Mutations of an antibody Fv modelled against ThiS

The target is the thiamine biosynthesis protein ThiS from Saganbacteria, or possibly one domain of it. The site comprises a helix, the loop that follows it and neighbouring strands.

Target sequence: MKIIVNGKEYQFEKELTVFTLLQYFNLNPYRIVVQINESEVVPKESFQKYKVKNGDRVEFVKFMAGG

Starting Fv: VH: QVQLPESGPRLVKPSETLSLTCSVSGELSSSKFFYLTWIRQHPGKGLEWIGNIHSNGLTAYSPSLKTRLTISIDTSKNQFYLRLNSATAADTAVYYCARNDMLYDEDSDDPYEKDVWGQGTTVTVSS VL: DIVMTQSPLSLPVTPGEPASISCRSSQSVLNIVGENALDWYLQKPGQSPQLLIYLASDRYSGVPDRFSGSGSGTYFTLKISRVEAEDVGVYYCMQSRMPTYTFGQGTKVEIK

Here is the predicted structure of the unmutated complex.
């Protein structure tokens, strides 16, 4: 599977969830906003179930809580 | 309190499999976003990262050990396992498990992590 | 692999005095969201390592404010503003940017 994460290409042997991808990058899911293909923000409750597809563009953005 | 006791044989013969278990007890056993890391420390040496496993089963292994190493999880027992095949004297070390939980404090509106280490277990590989 | 190099490897200190430990990485430890994935651990004699600083500068819960971390990219510093007897042990930096995490060699801090 080939995907783009924050503008850089990555290749994985199998299909991944958003949660698994966050773990690969060692990111705290509570600190991160996830957007797919410049359209949809993935809700945190969906991270463990949302499957990233071949060719997806994934954006991880730091969440700036309470100032 | 959270405890991470490691267990397994303290003496292993060369060519045999080194097997260790790390058990999680206390409040962290119910967390959904966590990973567990195995680290070892050779006599008189520094810390060496061996590998980790995340709550969903995703693993990463040290390249030097990857061909001999398996890390696994049994979430129903809150137990984590290390298996290192074909042990040699070079595998003699203290083995630690460490667990990191990714959490959110609703009162302060802050994400945070909790980092807990086991006490370590000494493994000797000797003929 | 990202090689982590600490300096000094041995640091004798006098209680009440400041101490400083540096850590260099062979590659940037900035992760994909711009955080420095650089942690500091202390292993006191006969004990397991304990986390002091994460993300280069954030103190872990319960860590005294005499410990501070700074730096970015490939060069990092841990400072102890006033060393206490309980601060003796071996200090390690570790990068956690991506899988295959690596520790520095350790810096032994002891009372002279």

All structures and outcomes here come from computational prediction, and none is measured. Binder residues carry the prefix H: (heavy chain) or L: (light chain), and unprefixed residues are the target's. Numbering is sequential along each chain. The baseline is the best design so far, initially the starting Fv.

1. According to the structural model, H:N56L with H:M102T decreases binding. H:Leu56 still lies against Phe19 but cannot make the asparagine's hydrogen bonds to Thr20 and Gln23. In CDR-H3, H:Met102 spans Leu27, Asn28 and Pro29, whereas the shorter threonine rests on Tyr30. Either loss could be responsible, and neither mutation is kept.

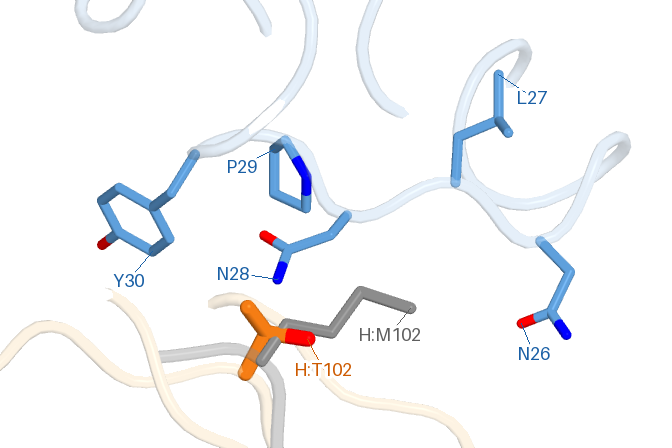
H:M102T, with the old side chain gray, the new one orange and target residues Asn26 to Tyr30 blue. Dashes in these pictures mark polar contacts in a single prediction; the text counts only contacts that most of the models share.

2. The variant carrying H:F33L and L:P99V is predicted to destabilize binding. H:Phe33 in CDR-H1 covers Phe19, Pro29 and Tyr30. The smaller leucine misses Pro29, and H:Met102 also loses Leu27. L:99 only grazes the target as either proline or valine, so removal of the aromatic ring is the likelier cause, though it is not isolated. The baseline stands.

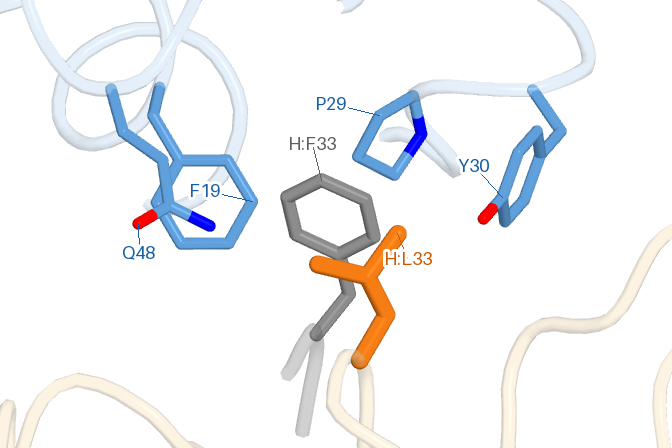
H:F33L beside Phe19, Pro29, Tyr30 and Gln48.

3. With H:D109K and L:N31V, the Fv is expected to bind far less avidly. H:109 has no stable contact before or after, and L:31 only brushes Leu27, adding Phe25 as valine. Elsewhere, L:Glu35 gains a salt bridge to Lys62, but H:Leu58 loses Gln23 and L:Met98 loses Tyr24. The direct contacts do not explain so large a decline. Both mutations are discarded.

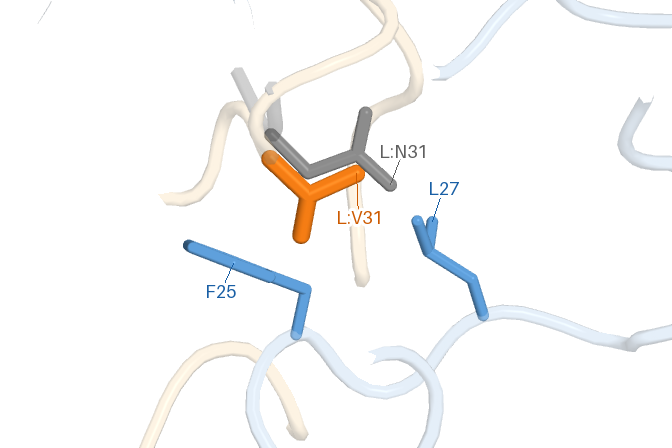
L:N31V beside Phe25 and Leu27.

4. Incorporating H:S30P and H:M102K is predicted to boost affinity. H:Lys102 gives up Leu27, retains Asn28 and Pro29, and both packs against and hydrogen-bonds to Asn26. Lysine plausibly suits this loop because it offers a long aliphatic stem with a donor at its tip. The H:Leu103 backbone also gains a bond to Asn28, although the H:Glu113 salt bridge to Arg31 disappears. H:Pro30 skims Phe19 and Gln48, where serine has no lasting contact, and may stiffen CDR-H1. The contributions cannot be separated, and both mutations enter the baseline.

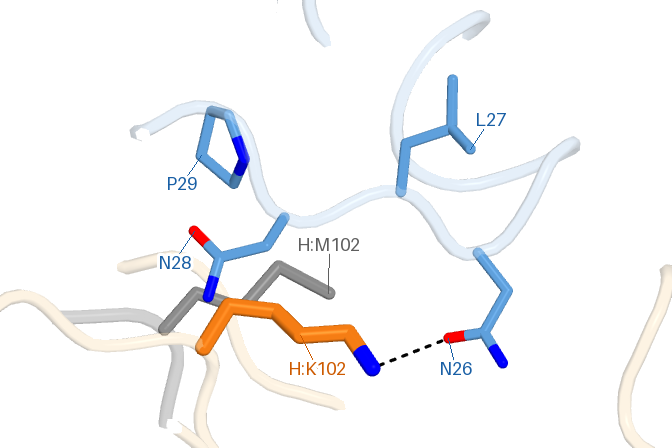
H:M102K beside Asn26, Leu27, Asn28 and Pro29.

5. The variant with H:Y112K and L:S96G is modelled to associate less readily than the baseline. The backbone hydrogen bond from H:Tyr112 to Asn28 fades to a marginal contact with lysine. L:Gly96 preserves the serine's backbone bond to Asn26, but H:Lys102 lets go of that residue. The original side chains may help position the binder loops around these asparagines, and both are retained.

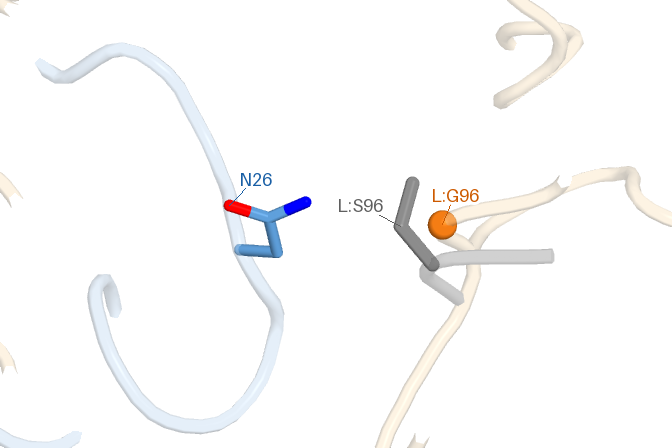
L:S96G beside Asn26.

6. According to the model, L:E35W greatly decreases binding. L:Glu35 in CDR-L1 forms salt bridges with Arg31 and Lys62, whereas tryptophan merely lies against Lys62. Nearby, L:Ile32 loses Val5 and L:Val33 loses Leu27. A bulky neutral ring probably both forfeits charge pairing and disturbs the adjacent hydrophobic contacts. Glutamate stays.

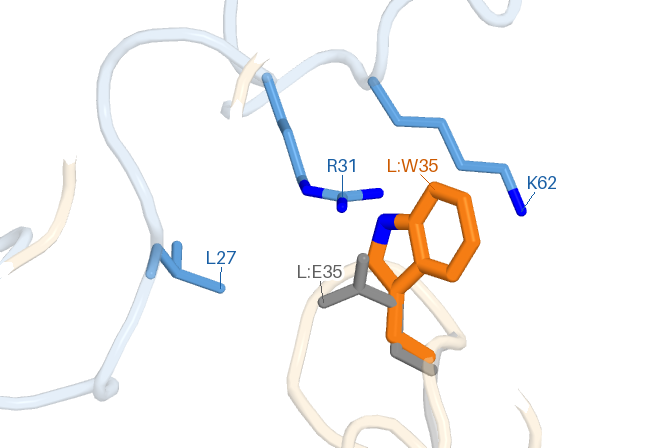
L:E35W beside Leu27, Arg31 and Lys62.

7. For H:K32L, the computed verdict is neutral for binding. Lysine only grazes Phe19 and Gln23, while leucine settles against Phe19. This extra hydrophobic contact apparently adds little, perhaps because H:Phe33 already covers that ring. The mutation is not carried forward.

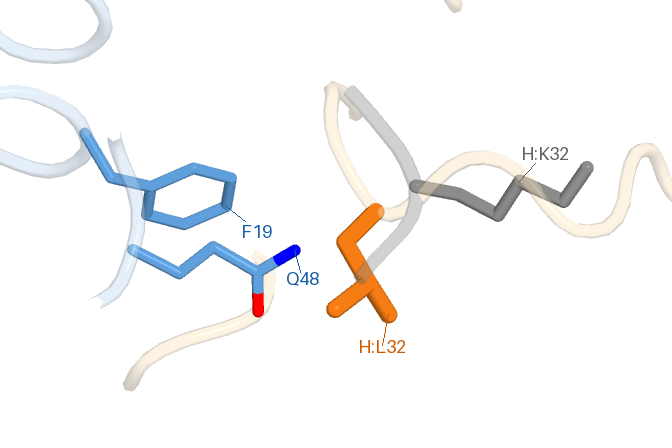
H:K32L beside Phe19 and Gln48.

8. With H:H54T and L:Y101S, the Fv is expected to bind much as before. H:Thr54 keeps the histidine's packing against Gln23 and adds a hydrogen bond, and H:Tyr35 also engages Gln23. However, H:Asn56 loses its bond to Gln23, H:Lys102 packs less on Asn26, and L:Ser101 lacks the tyrosine's faint contact with Asn26. Gains and losses may cancel, and the baseline is unchanged.

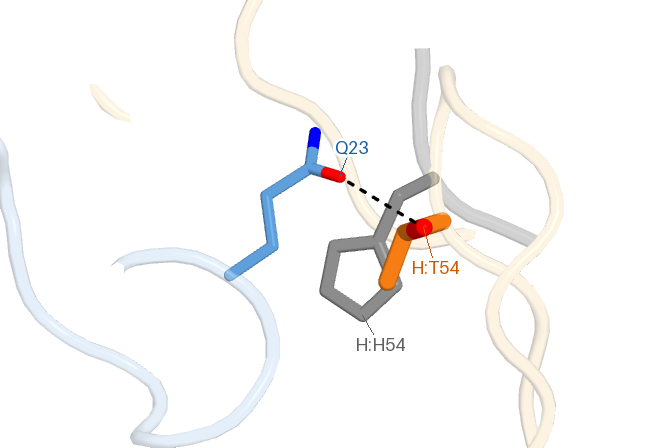
H:H54T beside Gln23.

9. Incorporating H:S55T and L:L55Q is not predicted to alter affinity appreciably. Serine and threonine, both small hydroxyl residues, each hydrogen-bond to Gln23, and L:Gln55 gives up only the leucine's marginal contact with Arg31. L:Met98 gains Tyr10, while H:Asn56 and H:Leu58 lose some helix contacts. Neither mutation is adopted.

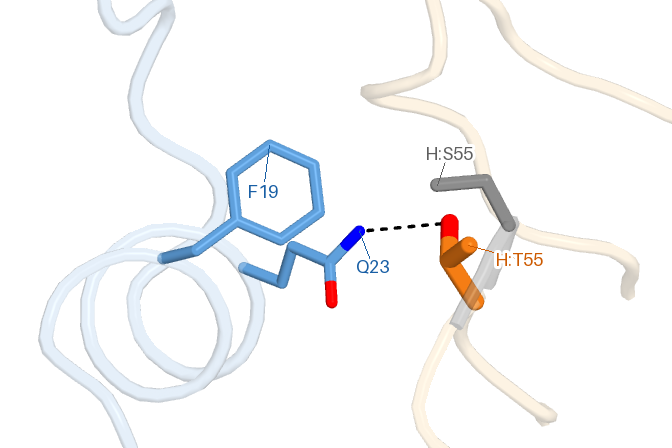
H:S55T beside Phe19 and Gln23.

10. The H:F33I variant is modelled to associate far less readily than the baseline. Isoleucine keeps Phe19 and Pro29 and even adds Gln23, but H:Asn56 loses Phe19, H:Leu58 loses Gln23 and L:Met98 loses Tyr24. Together with step 2, this suggests that a flat aromatic ring seats the helix against the binder in a way that branched aliphatic side chains do not. Phenylalanine stays.

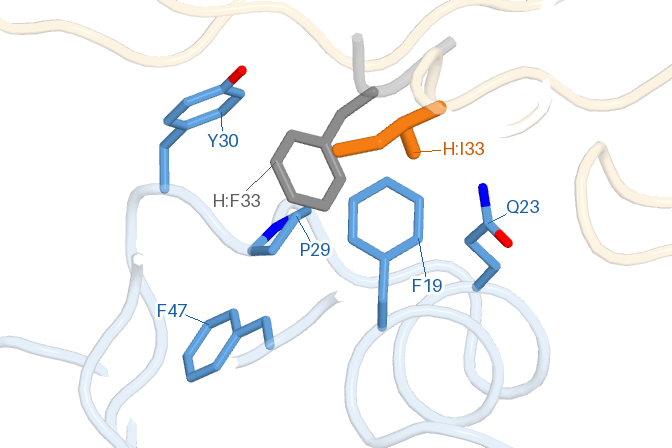
H:F33I beside Phe19, Gln23, Pro29, Tyr30 and Phe47.

11. According to the structural model, L:I32V increases binding. Valine keeps the backbone hydrogen bond to Asn6 and the packing against Asn6, Phe25 and Leu27, while releasing Val5 and Tyr10. L:Met98 now reaches Tyr10, H:Pro111 meets Asn28 and the H:Asp109 backbone bonds to Arg31, although CDR-H2 loosens at Gln23. The smaller side chain may let neighbouring loops sit closer to the target. The mutation joins the baseline.

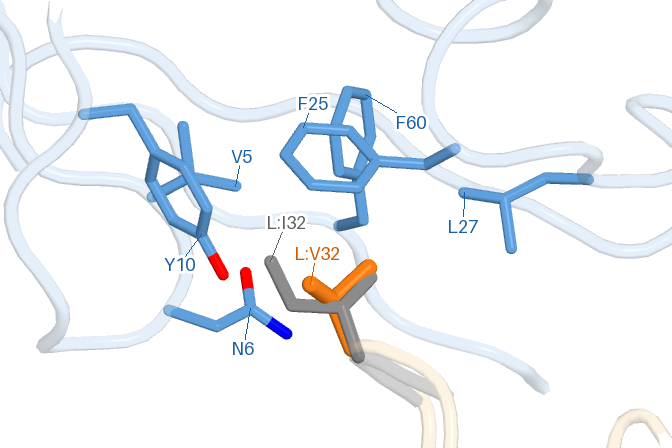
L:I32V among Val5, Asn6, Tyr10, Phe25, Leu27 and Phe60.

12. The variant carrying H:H54Y and H:N56S is predicted to stabilize binding. H:Tyr54 rests on Gln23 as histidine does. H:Ser56 keeps the asparagine's Phe19 contact and Thr20 hydrogen bond, and adds packing against Thr20 and both side-chain and backbone bonds to Gln23. The H:Phe34 backbone also bonds to Gln23, while H:Asp109 releases Arg31. A short polar residue may let CDR-H2 approach the helix more closely, but tyrosine could also contribute. Both mutations enter the baseline.

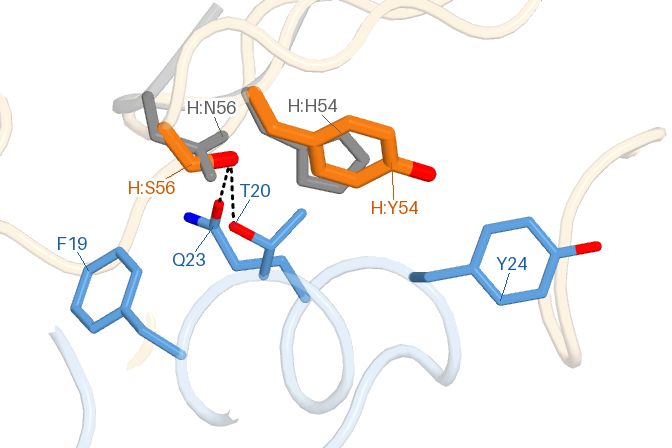
H:N56S and H:H54Y beside Phe19, Thr20, Gln23 and Tyr24.

13. With H:F34Y, the Fv is expected to bind about as avidly as before. Both residues bond to Gln23 through the backbone, which probably makes the added hydroxyl unimportant. A new salt bridge between H:Asp110 and Arg31 brings no evident benefit, and the baseline stands.

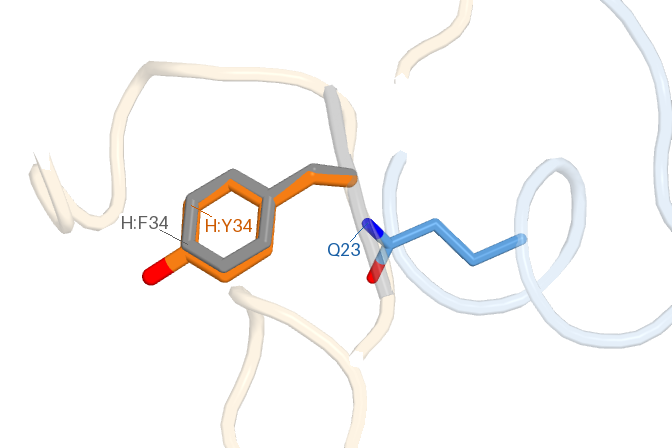
H:F34Y beside Gln23.

14. Incorporating H:T59I leaves predicted affinity essentially unaltered. Neither side chain makes lasting contact with the target, consistent with a position outside the interface. Elsewhere, H:Asp109 gains a salt bridge to Arg31 and H:Ser56 loses its bond to Thr20. The mutation is not kept.

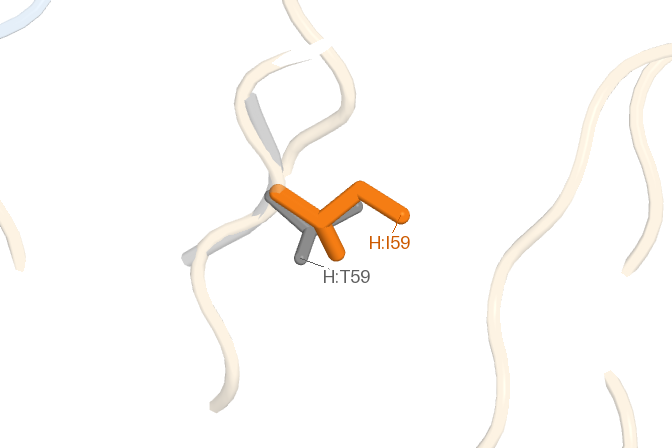
H:T59I, with no target residue close enough to be drawn.

15. The variant with H:K102E and L:V32I is modelled to associate less readily than the baseline. H:Glu102 hydrogen-bonds to Asn28 but abandons the lysine's partner Asn26, and the backbone bonds from H:Leu103 and H:Tyr112 to Asn28 vanish. L:Ile32 gains Phe60 but lacks the packing against Val5 and Asn6 that valine has in this baseline. The disrupted polar network and the reversal of step 11 may both contribute. Neither mutation is kept.

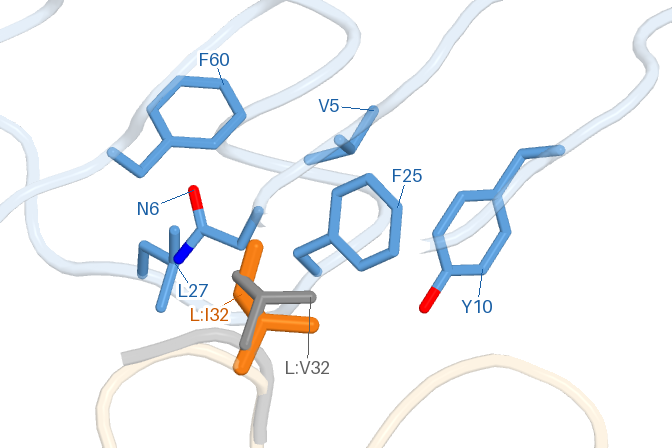
L:V32I among Val5, Asn6, Tyr10, Phe25, Leu27 and Phe60.

16. According to the model, H:Y104R with H:D109L leaves binding largely unaffected. Arginine lies against Tyr30 as tyrosine does, and H:Leu109 loses only the aspartate's glancing contacts with Ala65 and Gly66. Aspartate therefore seems dispensable, which points to the introduced lysine or to L:N31V as the problem in step 3. The baseline is retained.

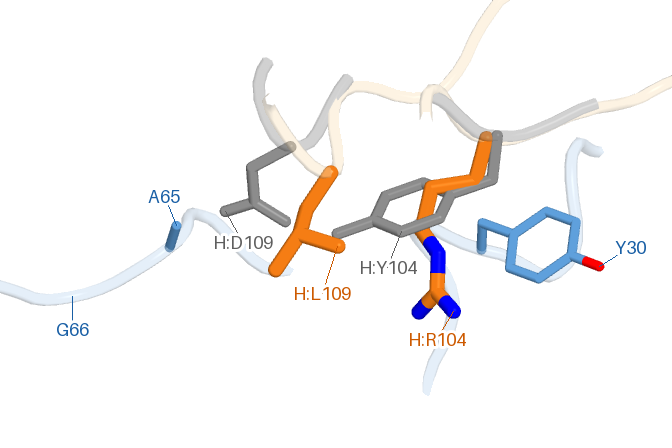
H:Y104R and H:D109L beside Tyr30, Ala65 and Gly66.

The best design overall is the baseline set in step 12, carrying H:S30P, H:H54Y, H:N56S, H:M102K and L:I32V. It is predicted to bind far better than the starting Fv, and its interface is modelled with confidence.

Final Fv: VH: QVQLPESGPRLVKPSETLSLTCSVSGELSPSKFFYLTWIRQHPGKGLEWIGNIYSSGLTAYSPSLKTRLTISIDTSKNQFYLRLNSATAADTAVYYCARNDKLYDEDSDDPYEKDVWGQGTTVTVSS VL: DIVMTQSPLSLPVTPGEPASISCRSSQSVLNVVGENALDWYLQKPGQSPQLLIYLASDRYSGVPDRFSGSGSGTYFTLKISRVEAEDVGVYYCMQSRMPTYTFGQGTKVEIK

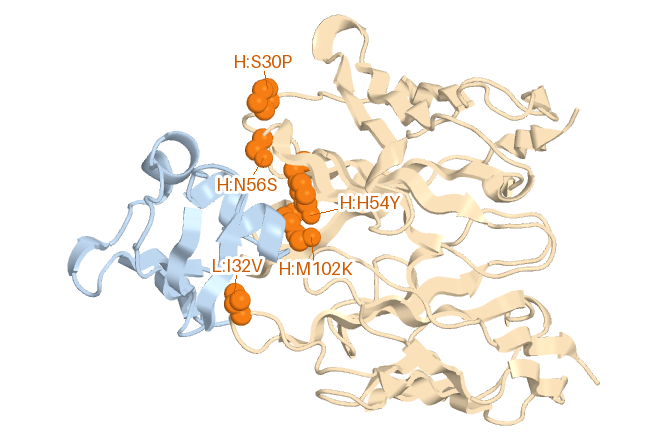
The final complex, with the target pale blue, the binder pale orange and side chains that differ from the start as orange spheres.

At the target helix, the predictions favor phenylalanine at H:33, covering Phe19, Leu22, Gln23 and nearby Pro29. They also favor small hydrogen-bonding residues at H:55 and H:56 facing Thr20 and Gln23, with serine at H:56 supported only in combination with H:Tyr54. At the following loop, they favor a long donor such as H:Lys102 (introduced with H:Pro30) reaching Asn26, alongside backbone bonds from L:Ser96 to Asn26 and from H:Leu103 and H:Tyr112 to Asn28. Over the hydrophobic patch around Phe25 and Leu27, they favor a compact valine at L:32, next to L:Val33, and an acidic L:35 opposite Lys62.

The predictions most clearly disfavor isoleucine at H:33 and tryptophan at L:35. Evidence from paired mutations also argues against leucine at H:33 or H:56, threonine or glutamate at H:102, H:Y112K with L:S96G, and especially H:D109K with L:N31V. The substitutions tried at H:32, H:34, H:55, H:59 and H:104 offer no predicted gain.